# Interface edits in an antibody Fv designed against a DUF3006 protein

The binder covers two adjoining surfaces of a DUF3006 domain-containing protein from Eubacteriales. One consists of strands and loops bearing acidic side chains, an arginine and a phenylalanine. The other is helical, with hydrophobic side chains set among lysines. All structures and outcomes here are computed, and none rests on a binding measurement.

Target sequence: MKNLIIDRFESGFAICEGENGEFFGIDIKEVPQSAKEGSVLTINQEGQLTLNEEETKKRTQSIKGKMDKLKNKSRK

Starting Fv: VH: EVQLQESGPGLVKPSETLSLTCTVSGFSSLFYALSWVRQPPGKGLEWLGVMDGDDDPHYNSVFKSRLTISKDNSKNQVSLKLSSVTAADTAVYYCARSKADDNRMAYWGQGTLVTVSS VL: DIVLTQSPDSLAVSLGERATINCRASESLILDGINLLHWFQQKPGQPPKLLIYRASRRYSGIPDRFSGSGSRTDFTLTISSLQAEDVAVYYCHQASEYPFTFGGGTKVEIK

Predicted complex (target, then binder):
Amino acid sequence: MKNLIIDRFESGFAICEGENGEFFGIDIKEVPQSAKEGSVLTINQEGQLTLNEEETKKRTQSIKGKMDKLKNKSRK
Amino acid sequence: EVQLQESGPGLVKPSETLSLTCTVSGFSSLFYALSWVRQPPGKGLEWLGVMDGDDDPHYNSVFKSRLTISKDNSKNQVSLKLSSVTAADTAVYYCARSKADDNRMAYWGQGTLVTVSS
Amino acid sequence: DIVLTQSPDSLAVSLGERATINCRASESLILDGINLLHWFQQKPGQPPKLLIYRASRRYSGIPDRFSGSGSRTDFTLTISSLQAEDVAVYYCHQASEYPFTFGGGTKVEIK
Repeated sequence: MKNLIIDRFESGFAICEGENGEFFGIDIKEVPQSAKEGSVLTINQEGQLTLNEEETKKRTQSIKGKMDKLKNKSRK
Repeated sequence: EVQLQESGPGLVKPSETLSLTCTVSGFSSLFYALSWVRQPPGKGLEWLGVMDGDDDPHYNSVFKSRLTISKDNSKNQVSLKLSSVTAADTAVYYCARSKADDNRMAYWGQGTLVTVSS
Repeated sequence: DIVLTQSPDSLAVSLGERATINCRASESLILDGINLLHWFQQKPGQPPKLLIYRASRRYSGIPDRFSGSGSRTDFTLTISSLQAEDVAVYYCHQASEYPFTFGGGTKVEIK
């Protein structure tokens, strides 16, 4: 499990979705301060969650692609 | 702590415009879309439309001529306007947040009843 | 527009028994290799609650007695051992093509 995506913040936790669709509650204290809903977090070599800005950007582009595919399919 | 709250008048006169606002907390617009769904009393769910993560609206074909969805990012609000209402538009109106990845609607407001009556 | 047909319209099942709800789509719900079919539960006076997304994935906090299966046009929601709190109306919903649509609903009751 390398990447987590922040789904929401709830009751002192960041609720994250893993690559297989599982959900994890992460104590907010363990979450980088700049992270937001939709941010990609990765575990560094010390086991700490870090904001992965490059993967967050890749996810942003992937989502745009999915929206475009849906729009293109729906225009038929 | 994602919360959605519908607000607007509960009573609308026939031929007038129904206007509702959904306020969403903890929201990033690109990764999420805001949908409007309604449910006439005793009937099923009816999808009305969505403001997607690119700020493009998409509407139910039946309502497209009467329906406008707009967004105000400074207030974290998405609005619904349905013009020329009749008694058939009486329903509970919900807003829902969906993930842009697959449009799963995981978060819903409590809903607001709008009654169209003279 | 994609029509979702649920069957049955209503279903009475004894406590602890299996409930099976079907949803058939008028067109394939696969977009980019993913079945964009979601299942919702709705109890009286409450908003719908997401149960299953992408045909077969349980959402956060949903008990494992709920499972989804199927692909393309034929989908099934299964409650393996019906509990009293599962009395509700269940809806399928497609997000593969605008406009998105819901099925007509299936009411589940205790026999």

The prefixes H: and L: mark the binder's heavy and light chains, each numbered sequentially. Target residues have no prefix.

## 1. H:Leu30 to Pro, L:Tyr98 to Phe

In the model, this pair appears to be neutral relative to the starting design. L:Phe98 keeps the packing against Leu70 and Ser74 and the backbone hydrogen bond to Ser74, suggesting that the tyrosine hydroxyl is dispensable. H:Pro30 retains Thr60 but loses Lys64. The starting design remains the current lead.

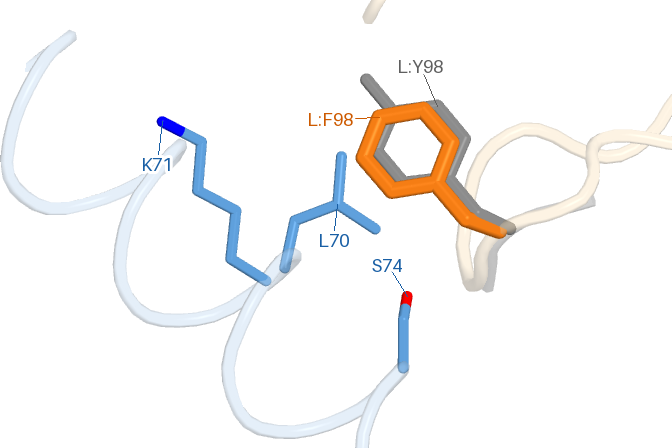
L:Tyr98 (gray) to Phe (orange), with target residues Leu70, Lys71 and Ser74 in blue. Throughout, dashed lines are the polar contacts of just the one model drawn; the text follows the consensus of the predictions, so the two can differ.

## 2. L:Asp32 to Trp, L:Arg57 to His

Predicted affinity for this variant stays about the same. L:Trp32 trades the Lys69 salt bridge for packing on Lys66, Lys69 and Leu70 and a hydrogen bond to the Lys66 backbone, possibly an even exchange. L:His57 gives up only marginal contacts. Neither edit is kept.

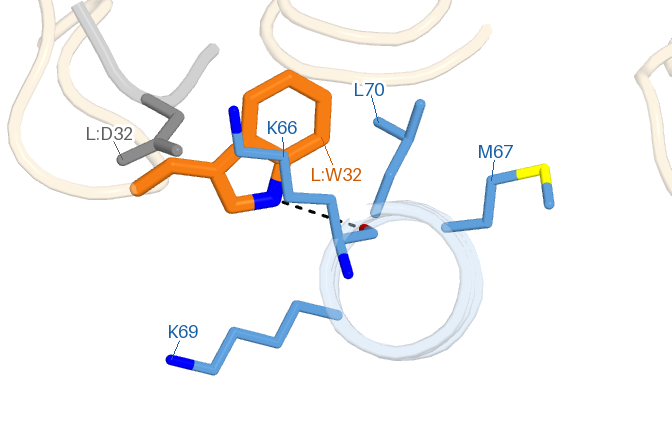
L:Asp32 to Trp, with Lys66, Lys69 and Leu70.

## 3. L:Tyr98 to Arg, L:Phe100 to Tyr

Compared with the current lead, these CDR-L3 edits are predicted to reduce affinity and are dropped. L:Arg98 still meets Leu70 but loses Ser74, while L:Tyr100 only grazes Leu70. More polar side chains may suit this leucine poorly.

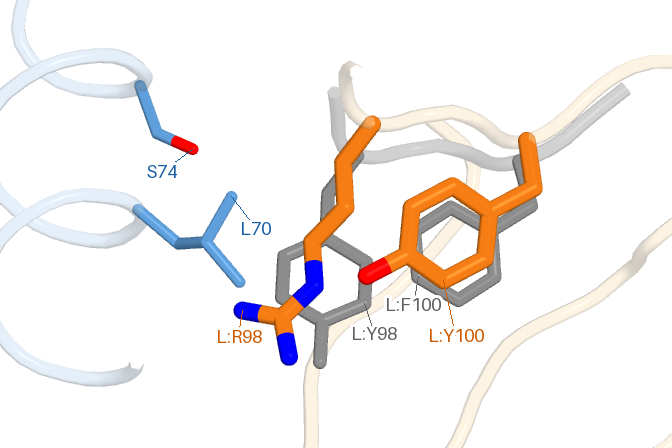
L:Tyr98 to Arg and L:Phe100 to Tyr, with Leu70 and Ser74.

## 4. H:Tyr32 to Phe, L:Tyr59 to Trp, L:Tyr98 to Val

Swapped into the current lead, these edits severely impair predicted binding and are rejected. Beforehand, H:Tyr32 hydrogen-bonds to the Asp7 backbone, L:Tyr59 bonds to Arg8, and L:Tyr98 covers Leu70 and Ser74. The variant cannot be placed reliably on the target, so the cause is unresolved.

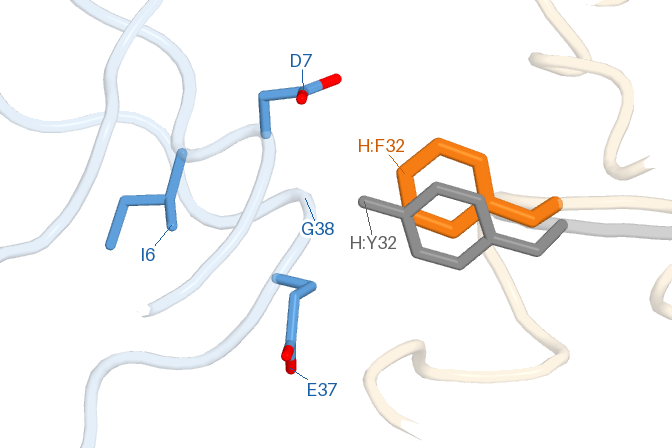
H:Tyr32 to Phe, with Asp7 and Glu37.

## 5. H:Phe31 to Leu, L:Leu31 to Phe

By the calculations, this pair appears to boost binding, and it becomes the current lead. L:Leu31 touches only Leu70, whereas L:Phe31 also lies against Lys66, Lys69 and Lys73, whose long aliphatic stems can cradle a ring. H:Leu31 keeps Gly38 and Thr60 but releases Arg59 and Ile63. The broader light-chain packing is a plausible cause, although neither edit is tested alone.

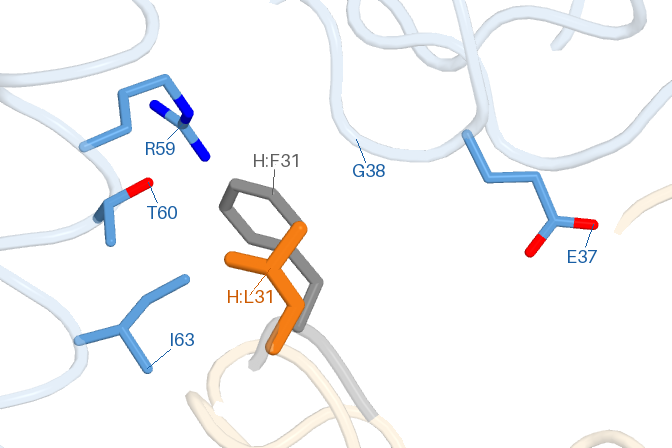
H:Phe31 to Leu, with Gly38, Arg59, Thr60 and Ile63.

## 6. L:Arg58 to Met, L:Ser60 to Arg, L:Tyr98 to Ile

Predicted affinity falls sharply, and the edits are discarded. In the current lead, L:Arg58 has little contact, while L:Ser60 hydrogen-bonds to Arg8 and touches Phe23. Placing arginine near Arg8 or removing the ring over Leu70 could be costly, but the variant yields no dependable pose to check.

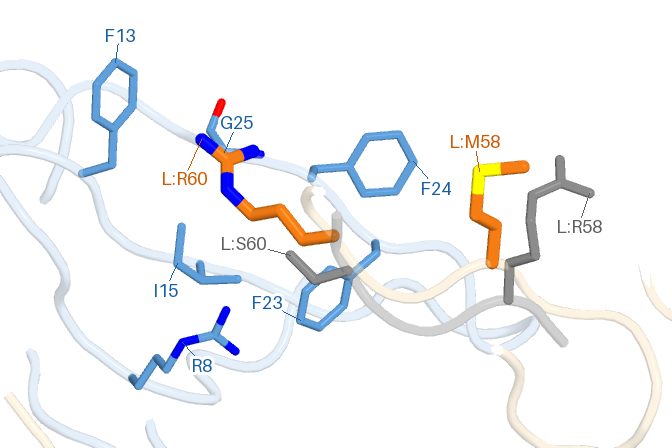
L:Ser60 to Arg and L:Arg58 to Met, with Arg8, Ile15 and Phe23.

## 7. H:Asp54 to Leu, H:Ala106 to Tyr

Compared with the current lead, this pair is predicted to enhance affinity, and both edits are carried forward. H:Tyr106 packs against and hydrogen-bonds to Glu37, where alanine has no stable contact. H:Leu54 keeps the packing on Lys64 and Met67, giving up salt bridges to Lys64 and Lys71 but removing a like charge near Asp68. Either edit could contribute.

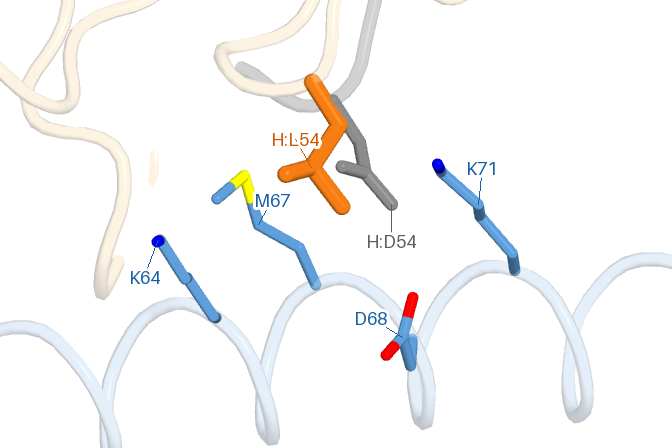
H:Asp54 to Leu, with Lys64, Met67, Asp68 and Lys71.

## 8. H:Phe27 to Leu, L:Ser60 to Thr

Introduced into the current lead, these edits impair modelled binding and are not kept. L:Thr60 stays on Phe23 but loses the Arg8 hydrogen bond, perhaps because branching redirects its hydroxyl. H:Leu27 loses a faint contact with Glu37.

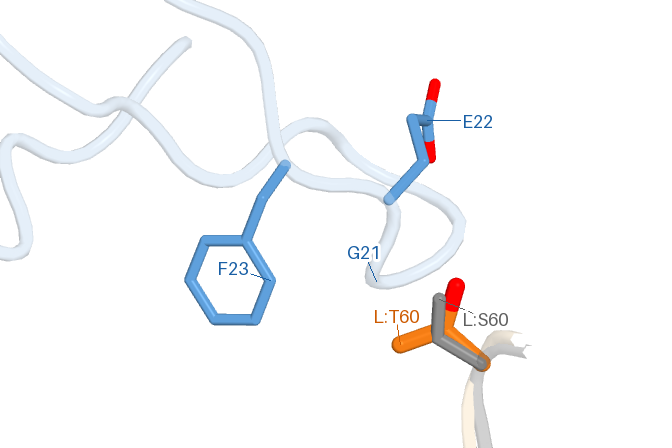
L:Ser60 to Thr near Gly21, Glu22 and Phe23, with the old binder overlaid on the new pose.

## 9. H:Ser29 to Asn, L:Asp32 to Gly

According to the prediction, this pair appears to be neutral, so the current lead stands. H:Asn29 gains packing and a hydrogen bond with Glu37, while L:Gly32 forfeits the Lys69 salt bridge. The effects may cancel, or both may be small.

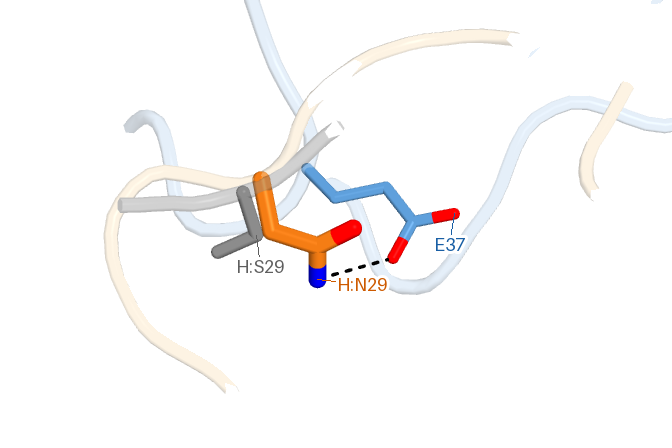
H:Ser29 to Asn, with Glu37.

## 10. H:Leu31 to Ile, H:Asp56 to Asn, L:Ser60 to Leu

Predicted affinity goes down, and the variant is set aside. H:Ile31 keeps Ile63 but loses Thr60. Neutral H:Asn56 cannot form a salt bridge with Lys71, and the one from H:Asp52 also disappears. L:Leu60 packs against Ile15 and Phe23 but cannot hydrogen-bond to Arg8 through its side chain. The polar losses may outweigh the added packing.

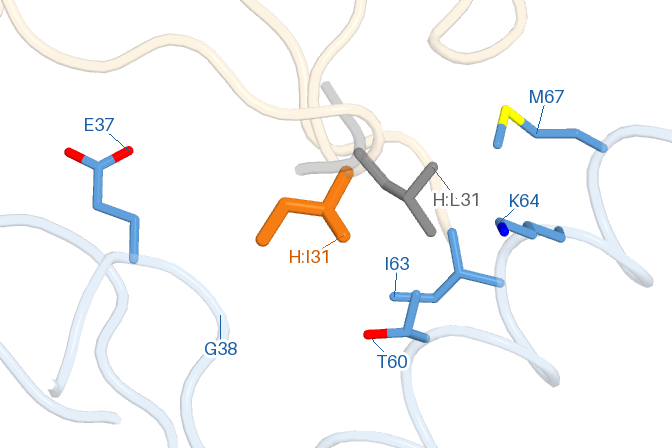
H:Leu31 to Ile, with Thr60 and Ile63.

## 11. H:Ala100 to Gly, L:Ser60 to Pro

Relative to the current lead, these edits are expected to reduce affinity and are dropped. H:Gly100 lacks the methyl group that rests on Met67, and L:Pro60 leaves both Arg8 and Phe23. L:Tyr53 also loses its bond to Glu17, and L:Tyr59 its packing on Phe23, suggesting a wider disturbance around CDR-L2.

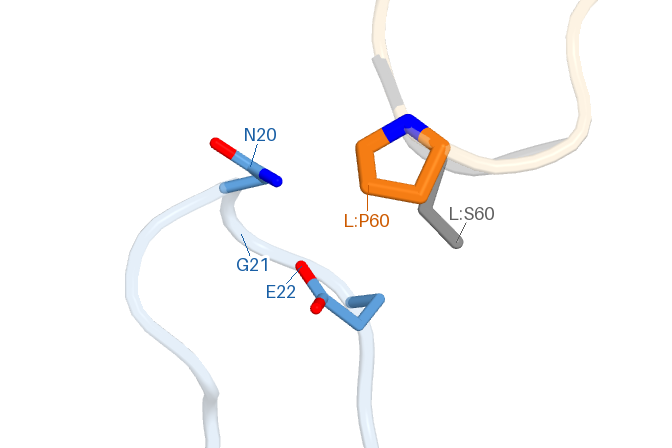
L:Ser60 to Pro near Asn20, Gly21 and Glu22, with the old binder overlaid on the new pose.

## 12. H:Phe27 to Tyr, L:Tyr53 to Gly, L:Tyr59 to Phe

Placed in the current lead, these edits weaken computed binding and are rejected. L:Gly53 loses the Glu17 hydrogen bond and Phe23 packing. L:Phe59 retains Phe23 but no longer bonds to Asp7 and Arg8. H:Tyr27 stays peripheral, so the light-chain losses seem the likelier cause.

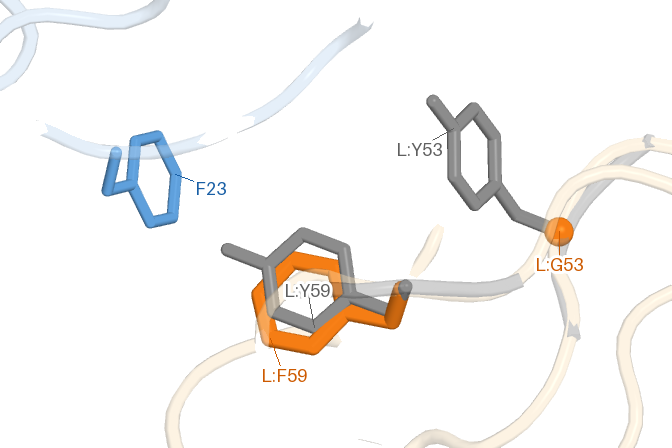
L:Tyr59 to Phe and L:Tyr53 to Gly near Phe23, with the old binder overlaid on the new pose.

## 13. H:Ser29 to Val, L:Ser96 to Gly

In the model, this pair appears to compromise binding and is not retained. H:Val29 gains packing on Glu37, but L:Gly96 loses the backbone hydrogen bond to Lys73, and L:Phe31 comes away from Lys69 and Leu70. Glycine's flexibility may loosen the light chain's fit to the helix.

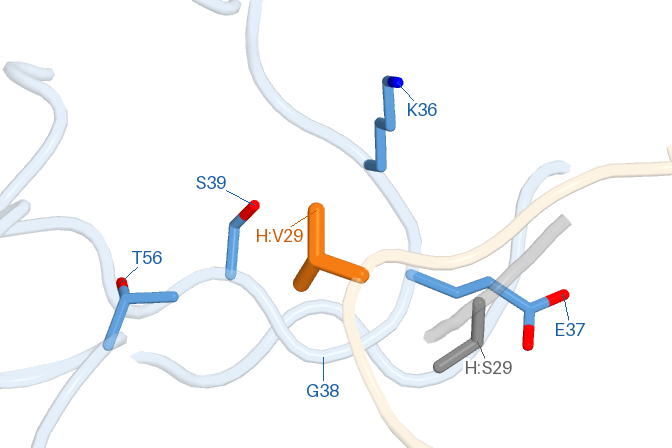
H:Ser29 to Val near Lys36, Glu37 and Gly38, with the old binder overlaid on the new pose.

## 14. H:Leu54 to Tyr, H:His58 to Asp, L:Tyr59 to Thr

Predicted affinity drops steeply, leaving the current lead unchanged. H:Tyr54 adds hydrogen bonds to Asp68 and the Lys64 backbone, and H:Asp58 replaces packing on Lys71 with a salt bridge. However, L:Thr59 loses Asp7, Arg8 and Phe23, and the pose shifts. The new helix contacts apparently cannot compensate.

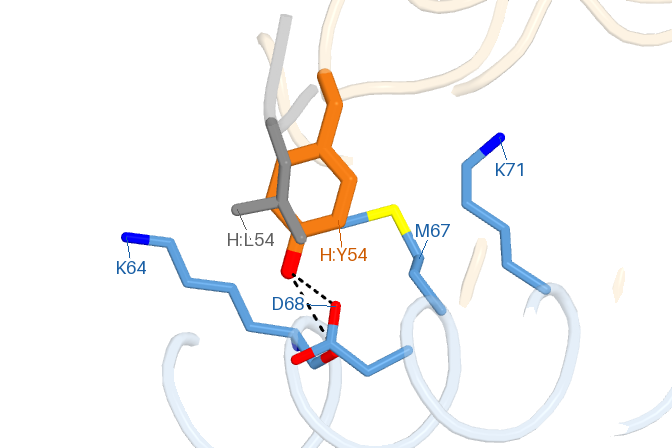
H:Leu54 to Tyr, with Lys64, Met67 and Asp68.

## 15. H:Leu31 to Phe, H:Leu54 to Glu

Against the current lead, this pair is predicted to reduce affinity and is discarded. H:Phe31 regains Gly38 and Arg59. H:Glu54 pairs with Lys71 but loses Lys64 and sits near acidic Asp68. In CDR-H3, H:Ala100 loses Met67 and H:Asp101 loses its Arg59 salt bridge, which may outweigh the local gains.

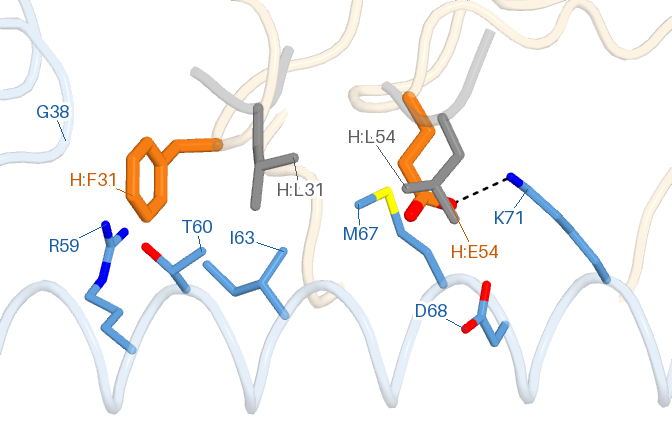
H:Leu31 to Phe and H:Leu54 to Glu, with Arg59, Ile63, Asp68 and Lys71.

## 16. H:Leu54 to Asp, L:Tyr59 to Phe

Swapped into the current lead, these edits impair predicted binding and are not adopted. H:Asp54 restores the Lys64 and Lys71 salt bridges along with the like charge near Asp68. L:Phe59 loses the hydrogen bonds to Asp7 and Arg8, as in step 12, which suggests that the hydroxyl matters.

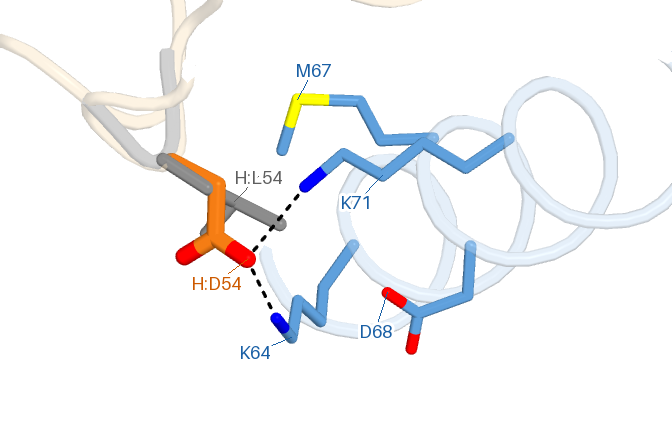
H:Leu54 to Asp, with Lys64, Asp68 and Lys71.

## 17. H:Phe27 to Ile, H:Leu54 to Asp, H:Met105 to Phe

By the calculations, this combination appears to boost binding, and it becomes the current lead. H:Asp54 keeps Met67, loses Lys64 and pairs with Lys71, still close to Asp68. Neither H:Ile27 nor H:Phe105 steadily contacts the target, yet H:Ser29 gains a hydrogen bond to Glu37, and H:Leu30 gains a backbone bond to Glu37 and packing on Gly38. Because H:Asp54 also occurs in the weaker step 16 prediction, an indirect adjustment of CDR-H1 by the other edits is plausible, though unproven.

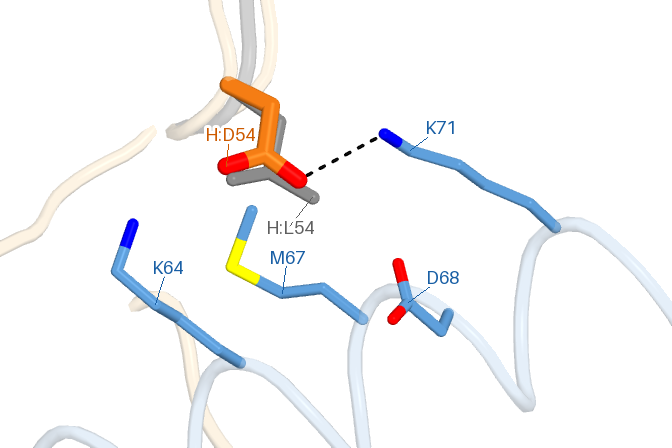
H:Leu54 to Asp, with Met67, Asp68 and Lys71.

## Final design

The step 17 variant is the best overall, with predicted binding far better than at the start. It carries H:Phe27 to Ile, H:Phe31 to Leu, H:Met105 to Phe, H:Ala106 to Tyr and L:Leu31 to Phe, with the original H:Asp54 restored.

Final Fv: VH: EVQLQESGPGLVKPSETLSLTCTVSGISSLLYALSWVRQPPGKGLEWLGVMDGDDDPHYNSVFKSRLTISKDNSKNQVSLKLSSVTAADTAVYYCARSKADDNRFYYWGQGTLVTVSS VL: DIVLTQSPDSLAVSLGERATINCRASESLIFDGINLLHWFQQKPGQPPKLLIYRASRRYSGIPDRFSGSGSRTDFTLTISSLQAEDVAVYYCHQASEYPFTFGGGTKVEIK

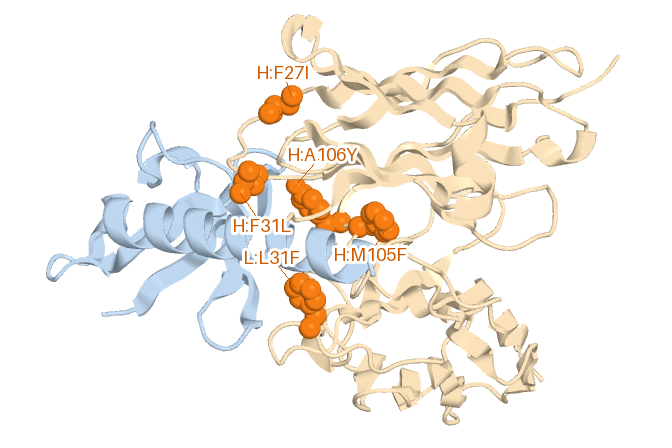
The final complex, with the target pale blue, the binder pale orange and side chains that differ from the start as orange spheres.

## What the target wants from a binder

Every step combines edits, so preferences at single positions are inferences. On the strands and loops, the predictions favor hydroxyl-bearing side chains: L:Tyr59 at Asp7 and Arg8, small L:Ser60 at Arg8, L:Tyr53 at Glu17 and H:Tyr106 at Glu37. Basic H:Arg97, H:Lys99 and H:Arg104 complement the acidic residues there.

On the helical surface, they favor aromatic L:Phe31, L:Tyr98 and L:Phe100 around Leu70, H:Leu31 against Thr60 and Ile63, and acidic H:Asp52 and H:Asp56 at Lys71. Both H:Asp54 and H:Leu54 occur in improved designs, and L:Asp32 seems replaceable.

The predictions argue against replacing L:Tyr59 or L:Ser60, removing the ring of L:Tyr98, or reducing L:Tyr53, L:Ser96 or H:Ala100 to glycine. They favor adding contacts while keeping both surfaces engaged.